Engineer: The target is L-threonylcarbamoyladenylate synthase from Candidatus Saccharibacteria: MGNGGLTMPALRISALSDPRLIDLLKNGAIGVMPTDTVYGLVGIANNQLAITRLYHLKSRARQPGTTIAATTDQLIALGFPRAEVLKAARFWPNAVSVEMSAASLPRYLSDGQEHMAARIPAHSDLQKLLLTTGPLMTTSANTPNAPTSQSIDQAIDYFGEKIDFYVDIGPLGDRPPSTIIGFDSAGEIIVYRQGAVPIL

The starting design is a 73-residue minibinder: MVEFLKKLFLDYVMKDHGLSRKEGEKVFEPIKARYPDLFGEKLSDEELQEMKKDFQVYLKAAYLLFRIQDGIK

Predicted complex (target, then binder):
């Protein structure tokens, strides 16, 4: 704990609509918040420092998260290929993450990987947030090899004061993650993970 | 890194929020203490300048968090 000086604990927020959340995200803060599926560890995708912090918290191996956005235009502007985004759009809005080429994404965001997943969630408060902030990078809210957070209390146990905010809407229970798909060279669907949304 | 980020922070709060240098330095201490991994990064001068805008945005968010949490100041 502090030594009697000023302290600056992580901010606990109760709703995605809180304007303090928008201000924090737009200025590069990182934190845990609800998504369309599970609690996620998030940062604004176009801020290199925020994304670097997220990757350092998650893994020494640095693996890419998932980009969430409000619109296909936001994904294209970030660097996802237009053709792949338009092909993926038939699955959105929904809890379906689509692996797409990362070749034109900022390198700090893709972490050097050939592909990165993206989705446009079906969640009205999250949509409103994303329209204002732009795309966020999200990953599971856990330390390596630990279970995904089902509550903000568990996320605080994992991250403590290492992140800037927690948006607490109560326990989410045992929710499935997003379904993850991609396309092969022939354009056929590959299902990498069957999650919240059945494919076929 | 500490001196680079401290200068950016002080320039921001003195210009945009009217703090004296001493007031800004007092506020900087809990910000530095809160983000030890950030302040412990070792970057070249070229890397620091390339990331200057991101650092400025981040320091504004840190000061916003400080004001929210301390409310009275």
């Amino acid at each position: 704990m502090g030594n009697g000086g000023l302290t600056m604990p992580a901010l606990r927020i109760s709703a995605l609509s809180d304007p303090r959340l928008i201000d924090l995200l737009k200025n590069g803060a990182i934190g845990v918040m609800p998504t369309d599926t599970v609690y996620g560890l998030v940062g604004i995708a176009n801020n290199q420092l925020a994304i670097t912090r997220l990757y350092h918290l998650k893994s020494r191996a640095r693996q890419p998260g998932t980009t969430i956005a409000a619109t296909t235009d936001q994904l294209i502007a970030l660097g996802f290929p237009r053709a792949e985004v338009l092909k993926a759009a038939r699955f959105w809005p929904n809890a379906v993450s689509v692996e797409m080429s990362a070749a034109s994404l900022p390198r700090y965001l893709s972490d050097g990987q050939e592909h990165m997943a993206a989705r446009i969630p079906a969640h009205s408060d999250l949509q409103k947030l994303l329209l204002t902030t732009g795309p966020l990078m999200t990953t599971s809210a856990n330390t390596p090899n630990a279970p995904t957070s089902q509550s903000i209390d568990q996320a605080i146990d994992y991250f403590g004061e290492k992140i800037d905010f927690y948006v607490d809407i109560g326990p989410l229970g045992d929710r499935p993650p997003s379904t993850i798909i991609g396309f092969d060279s022939a354009g056929e669907i590959i299902v990498y993970r069957q999650g919240a949304v059945p494919i076929l | 890194m500490v001196e680079f980020l401290k200068k950016l922070f002080l320039d921001y709060v003195m210009k945009d929020h009217g703090l004296s240098r001493k007031e800004g330095e007092k506020v900087f201490e809990p910000i530095k203490a809160r983000y030890p991994d950030l302040f412990g990064e070792k970057l070249s001068d070229e890397e620091l300048q390339e990331m200057k805008k991101d650092f400025q945005v981040y320091l504004k968010a840190a000061y916003l968090l400080f004001r929210i949490q301390d409310g009275i100041k």

How does it sit on the target?

Analyst: All structures and binding changes here are computed predictions, not lab measurements. The binder's fourth helix supplies most of the contacts. Its Met51, Phe55 and Tyr58 gather around target Leu49, Val57 and Ala61 rest on target Asn27, and Leu65 and Phe66 meet target Met8. From the second helix, binder Arg34 reaches target Met8, Glu161 and Ile163, while the adjacent Tyr35 hydrogen-bonds to target Asp164.

Engineer: Is A61N an improvement over the starting design?

Analyst: No, it's a predicted step backward. Binder Ala61 lies against target Asn27, and with asparagine there the binder has no reliable placement. The site may lack room for more than a methyl group.

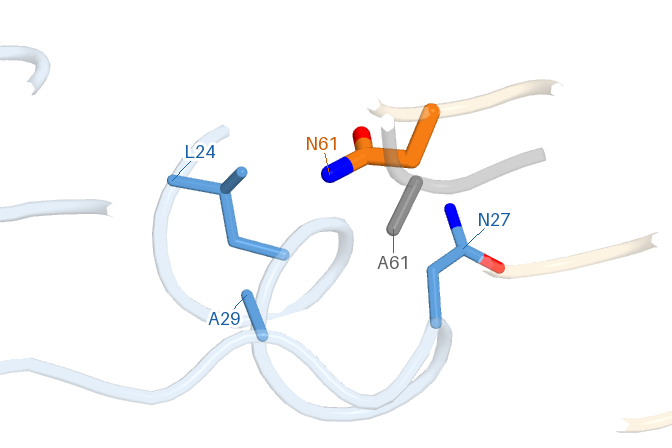
A61N near target Leu24, Asn27 and Ala29, with the old side chain gray, the new one orange and the target's residues blue. Dashes in these pictures mark polar contacts in a single prediction; the discussion ignores those that don't recur across predictions.

Engineer: Is D70N a gain or a loss for binding?

Analyst: A large predicted gain. Asp70, near the end of the binder's fourth helix, only grazes target Thr7. Asparagine hydrogen-bonds to that residue's backbone and rests against target Leu6. The amide can donate a hydrogen bond where the carboxylate cannot, which probably suits this loop. This design becomes the incumbent, on which further substitutions are made.

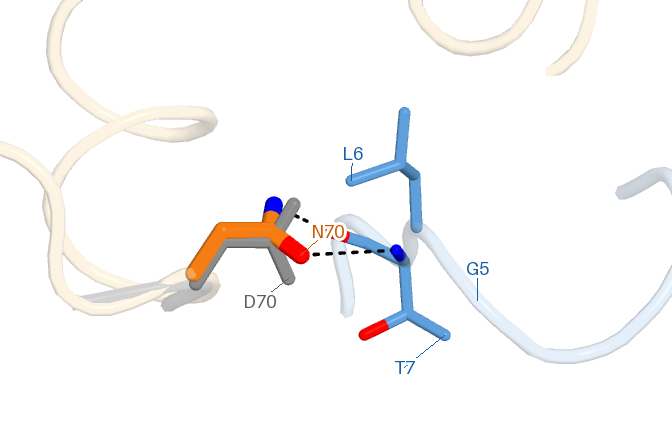
D70N beside target Gly5, Leu6 and Thr7.

Engineer: Suppose someone swaps in D54H. Is that an upgrade?

Analyst: No, a predicted downgrade. Binder Asp54, in the fourth helix, scarcely reaches target Gln48. Histidine lies against target Gln48 and Leu49, but binder Met51 loses the former and Leu38 the latter. The ring may be displacing more useful packing.

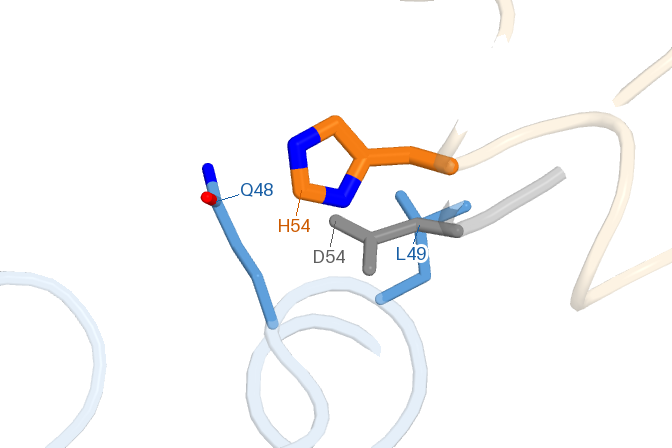
D54H with target Gln48 and Leu49.

Engineer: True or false: with R34I, the binder no longer binds as well as the incumbent.

Analyst: True, it is predicted to bind far less well. Binder Arg34 hydrogen-bonds to the target backbone at Met8, Glu161 and Ile163, and forms salt bridges with target Glu161 and Asp164. An isoleucine side chain can do neither, which plausibly explains why no dependable pose emerges.

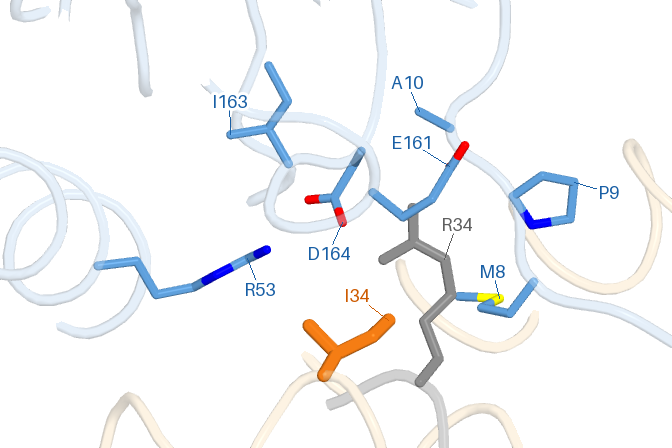
R34I among target Met8, Glu161, Ile163 and Asp164.

Engineer: Is K60F likely to hurt the interaction?

Analyst: Yes, it is expected to hurt badly. Lys60, in the binder's fourth helix, only brushes target Asn27, yet phenylalanine leaves the binder's placement uncertain. So faint a contact doesn't explain the loss.

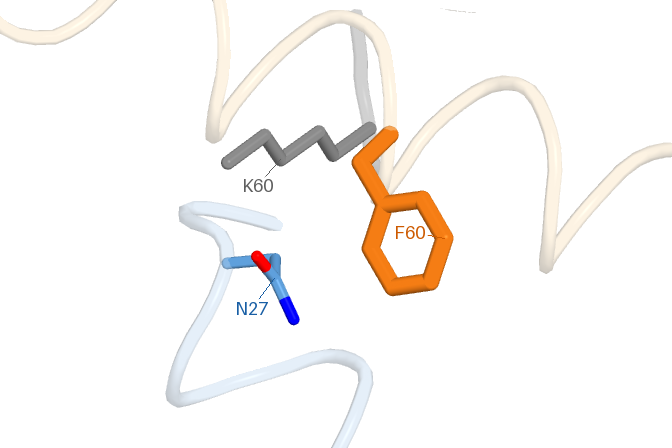
K60F laid onto the earlier design's pose, near target Asn27.

Engineer: If L38V is made, does binding suffer?

Analyst: No, predicted binding improves. Leu38, in the binder's third helix, contacts target Leu49, whereas valine leans on target Arg53. Binder Met51 also picks up target Leu49, and binder Asp54 settles against target Gln48. The shorter side chain may let its neighbors sit closer. The incumbent now carries D70N+L38V.

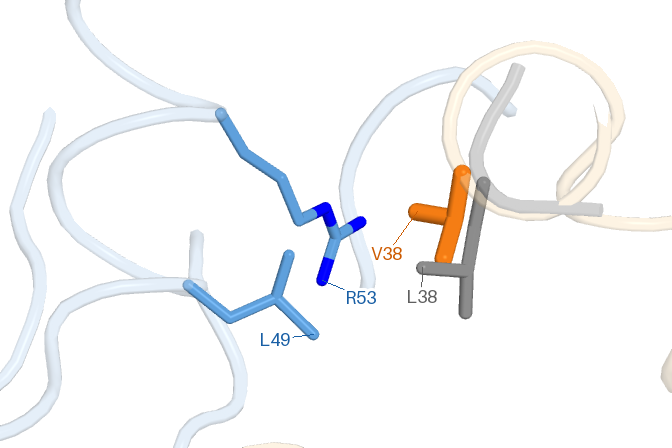
L38V with target Leu49 and Arg53.

Engineer: Is the A61K design an improvement over that incumbent?

Analyst: No, it's a large predicted step backward. Where alanine touches only target Asn27, lysine also reaches Leu24 and Ala29 and forms a salt bridge with Asp164. But its charge lands near the positive target Arg53, and binder Asp54 and Gln69 lose packing on target Gln48 and Met8, respectively. Together with A61N, this suggests the position needs to stay small.

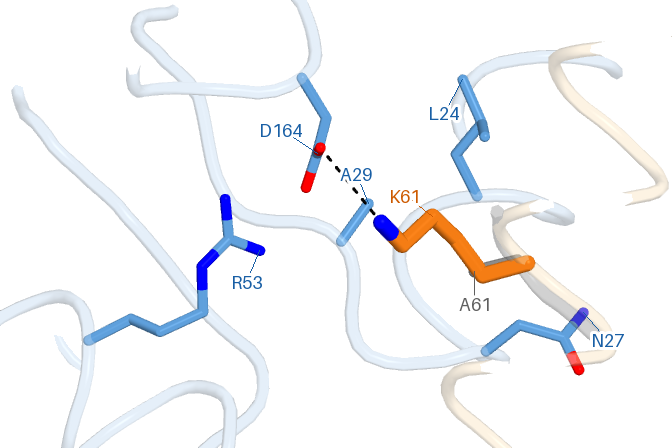
A61K among target Leu24, Asn27, Ala29, Arg53 and Asp164.

Engineer: Do you see D54Y as a gain or a loss?

Analyst: A loss, as modelled. In this incumbent, binder Asp54 sits against target Asn47 and Gln48 and hydrogen-bonds to the Gln48 backbone. Tyrosine keeps the packing but gives up the bond. A new salt bridge between binder Asp37 and target Arg53 apparently doesn't compensate.

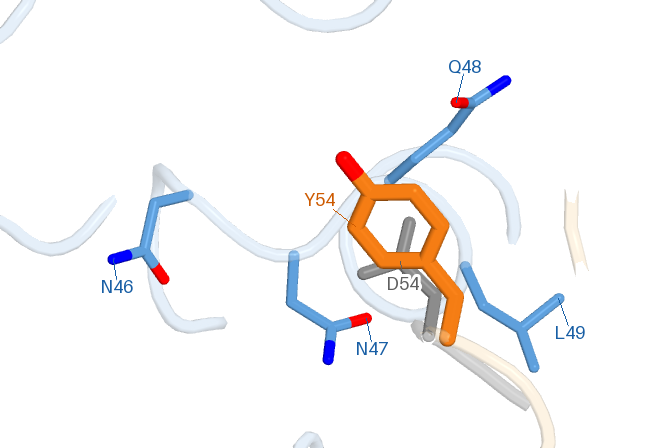
D54Y beside target Asn46, Asn47, Gln48 and Leu49.

Engineer: Suppose A33F goes in. Does that upgrade binding?

Analyst: No, it's a steep predicted downgrade. Neither alanine nor phenylalanine at this position in the binder's second helix keeps a steady hold on the target, so the contacts offer no explanation.

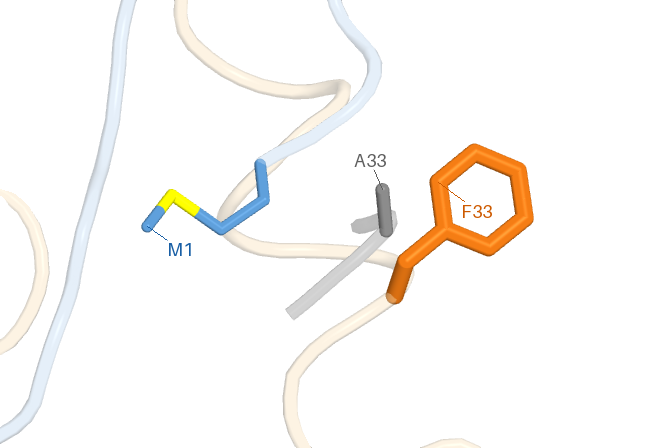
A33F shown with target Met1.

Engineer: True or false: with V57Y, binding falls below the incumbent's.

Analyst: False; it is predicted to bind better. Tyrosine, like valine, lies against target Asn27. Next door, binder Tyr58 gains a backbone-to-backbone hydrogen bond with that asparagine, while binder Arg34 adds packing on target Glu161 and binder Leu65 on target Leu11. The broader side chain may seat the fourth helix better. The incumbent becomes D70N+L38V+V57Y.

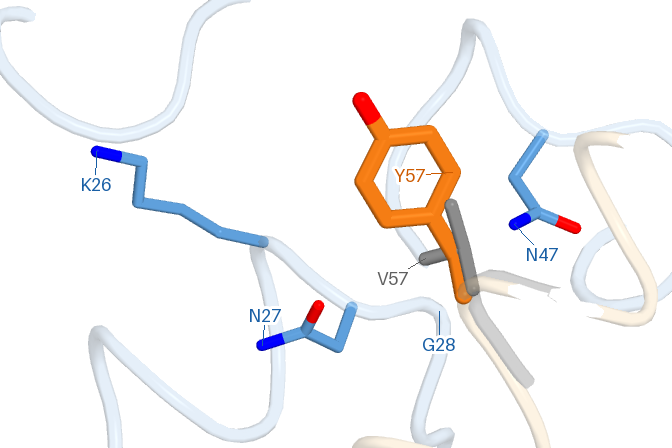
V57Y near target Lys26, Asn27, Gly28 and Asn47.

Engineer: Is Y35W likely to harm the interaction with the target?

Analyst: Yes, the prediction is that it does. Tyr35, in a binder loop, hydrogen-bonds to target Asp164. Tryptophan does too, and adds contact with target Met8, while binder Arg34 trades its packing on target Glu161 for a salt bridge with Asp164. The larger ring may nudge that arginine out of its preferred position.

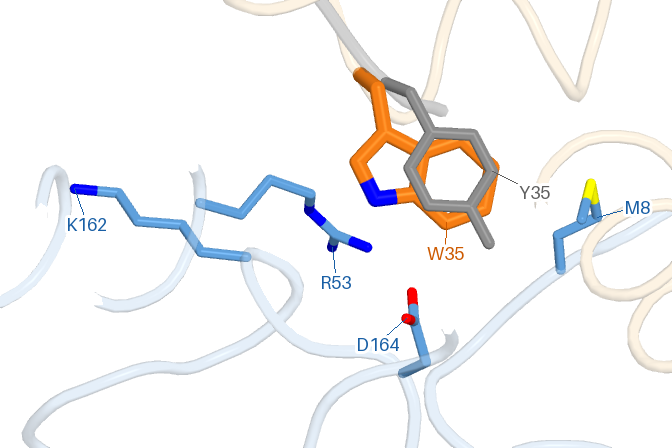
Y35W with target Met8, Arg53, Lys162 and Asp164.

Engineer: With F66H, does binding suffer?

Analyst: Yes, computed binding suffers. Binder Phe66 spans target Leu6 and Met8. Histidine keeps only Met8, and binder Asn70 loses Leu6 as well. A smaller, more polar ring seems a poorer match for these greasy side chains.

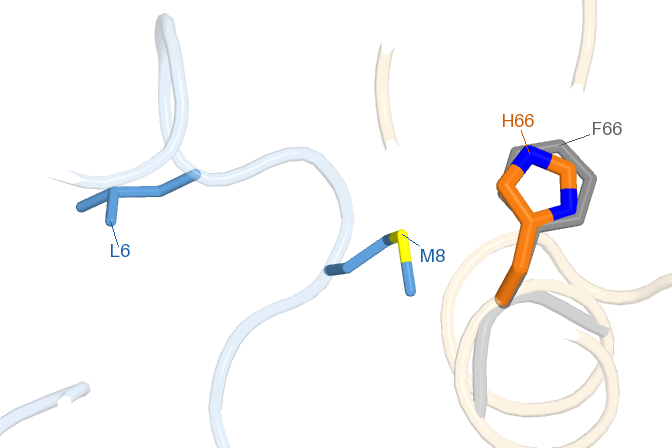
F66H beside target Leu6 and Met8.

Engineer: Does Y35G improve on the incumbent?

Analyst: No, it's predicted to be much worse. Glycine loses the hydrogen bond to target Asp164 and makes no lasting contact. Binder Arg34 shifts as it does with Y35W, and binder Pro30 and Leu65 pick up target Met8 and Asp164, respectively. With both larger and smaller residues faring worse, tyrosine appears to be a good fit, and glycine may also loosen the loop.

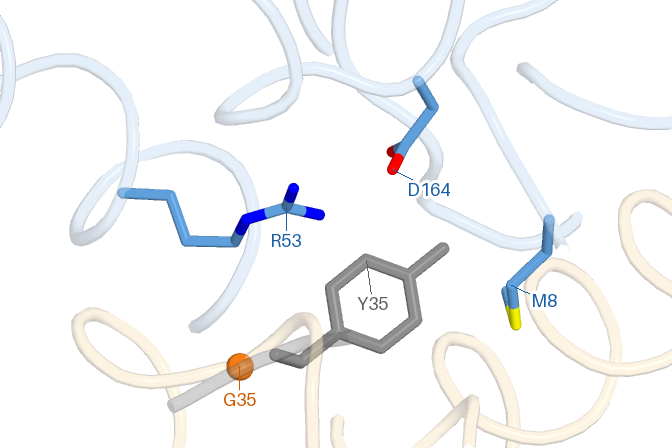
Y35G near target Met8, Arg53 and Asp164.

Engineer: Is the L65E substitution a gain or a loss?

Analyst: A heavy predicted loss. Binder Leu65 nestles against target Met8 and Leu11, and with glutamate there is no trustworthy pose. The likely cost is putting a charge against nonpolar side chains.

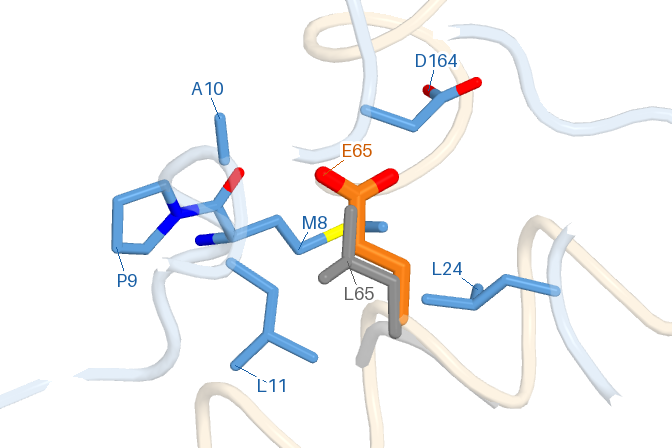
L65E laid onto the earlier design's pose, near target Met8, Leu11, Leu24 and Asp164.

Engineer: Suppose D54H is swapped into the current incumbent. Is it an upgrade there?

Analyst: No, again a predicted downgrade. Histidine keeps aspartate's packing on target Asn47 and Gln48 but drops the backbone hydrogen bond. Binder Arg34 loses packing on target Glu161, pairs with Asp164 and comes near the like-charged target Arg53. Histidine also loses in the earlier design, where that hydrogen bond is absent, so ring bulk may be the common problem.

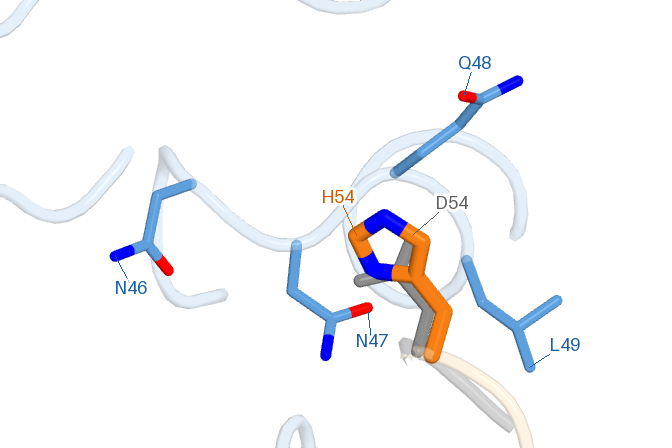
D54H beside target Asn46, Asn47, Gln48 and Leu49.

Engineer: If E41L is made, does binding to the target suffer?

Analyst: No, it is predicted to improve. Glu41, in a binder loop, just skims target His56, and leucine lightly touches target Leu49, Thr52 and His56. A nonpolar side chain may suit this edge of the interface, though such slight contacts don't establish why. The substitution is kept.

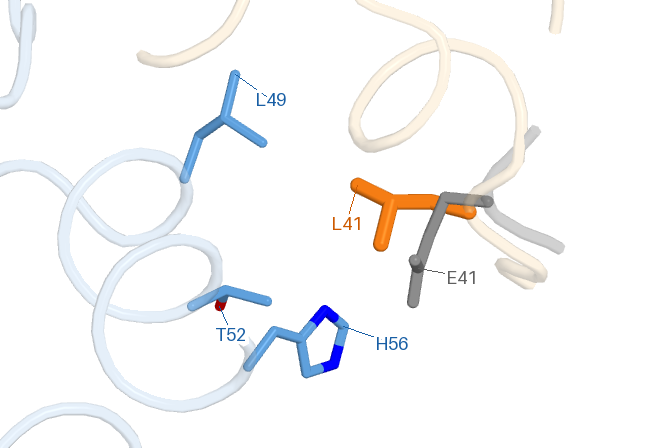
E41L near target Leu49, Thr52 and His56.

Engineer: Which design is best overall?

Analyst: The one carrying D70N+L38V+V57Y+E41L. It is predicted to bind far better than the start, with a confidently modelled interface. Its sequence is: MVEFLKKLFLDYVMKDHGLSRKEGEKVFEPIKARYPDVFGLKLSDEELQEMKKDFQYYLKAAYLLFRIQNGIK

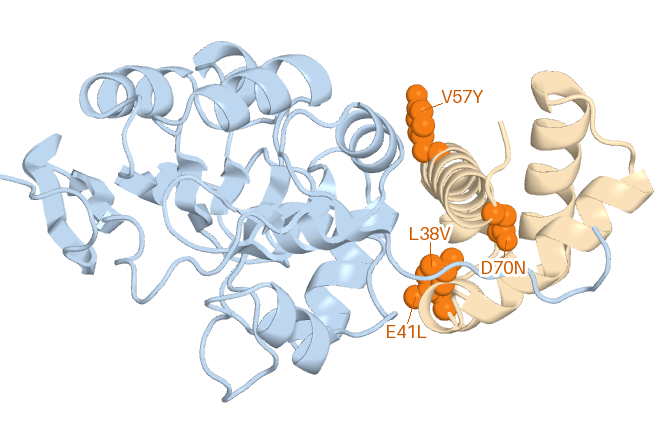
The whole final complex, with the target pale blue, the binder pale orange and the side chains that differ from the start as orange spheres.

Engineer: What does this target want from a binder?

Analyst: The predictions favor hydrophobic packing combined with hydrogen bonds to the backbone of the target's loops. Around target Leu6, Met8 and Leu11, that means nonpolar Leu65 and Phe66 on the binder, with a neutral amide at position 70 for the backbone of target Thr7. The acidic loop holding target Glu161 and Asp164 is best met by binder Arg34 and Tyr35. Against target Asn27, the preference is for tyrosine at binder position 57 and a small alanine at 61. From target Asn47 to His56, the favored binder residues are a compact Val38, Asp54 and a peripheral Leu41, alongside the unchanged Met51, Phe55 and Tyr58.

On the binder, the predictions argue against rings at 54, larger residues at 61, a negative charge at 65, a polar ring at 66, and giving up Arg34 or Tyr35. Phenylalanine at 33 or 60 is also strongly disfavored, although those positions have little or no contact with the target. Added contacts alone are a poor guide: A61K and Y35W both touch more of the target, yet each disturbs other binder residues and lowers predicted binding.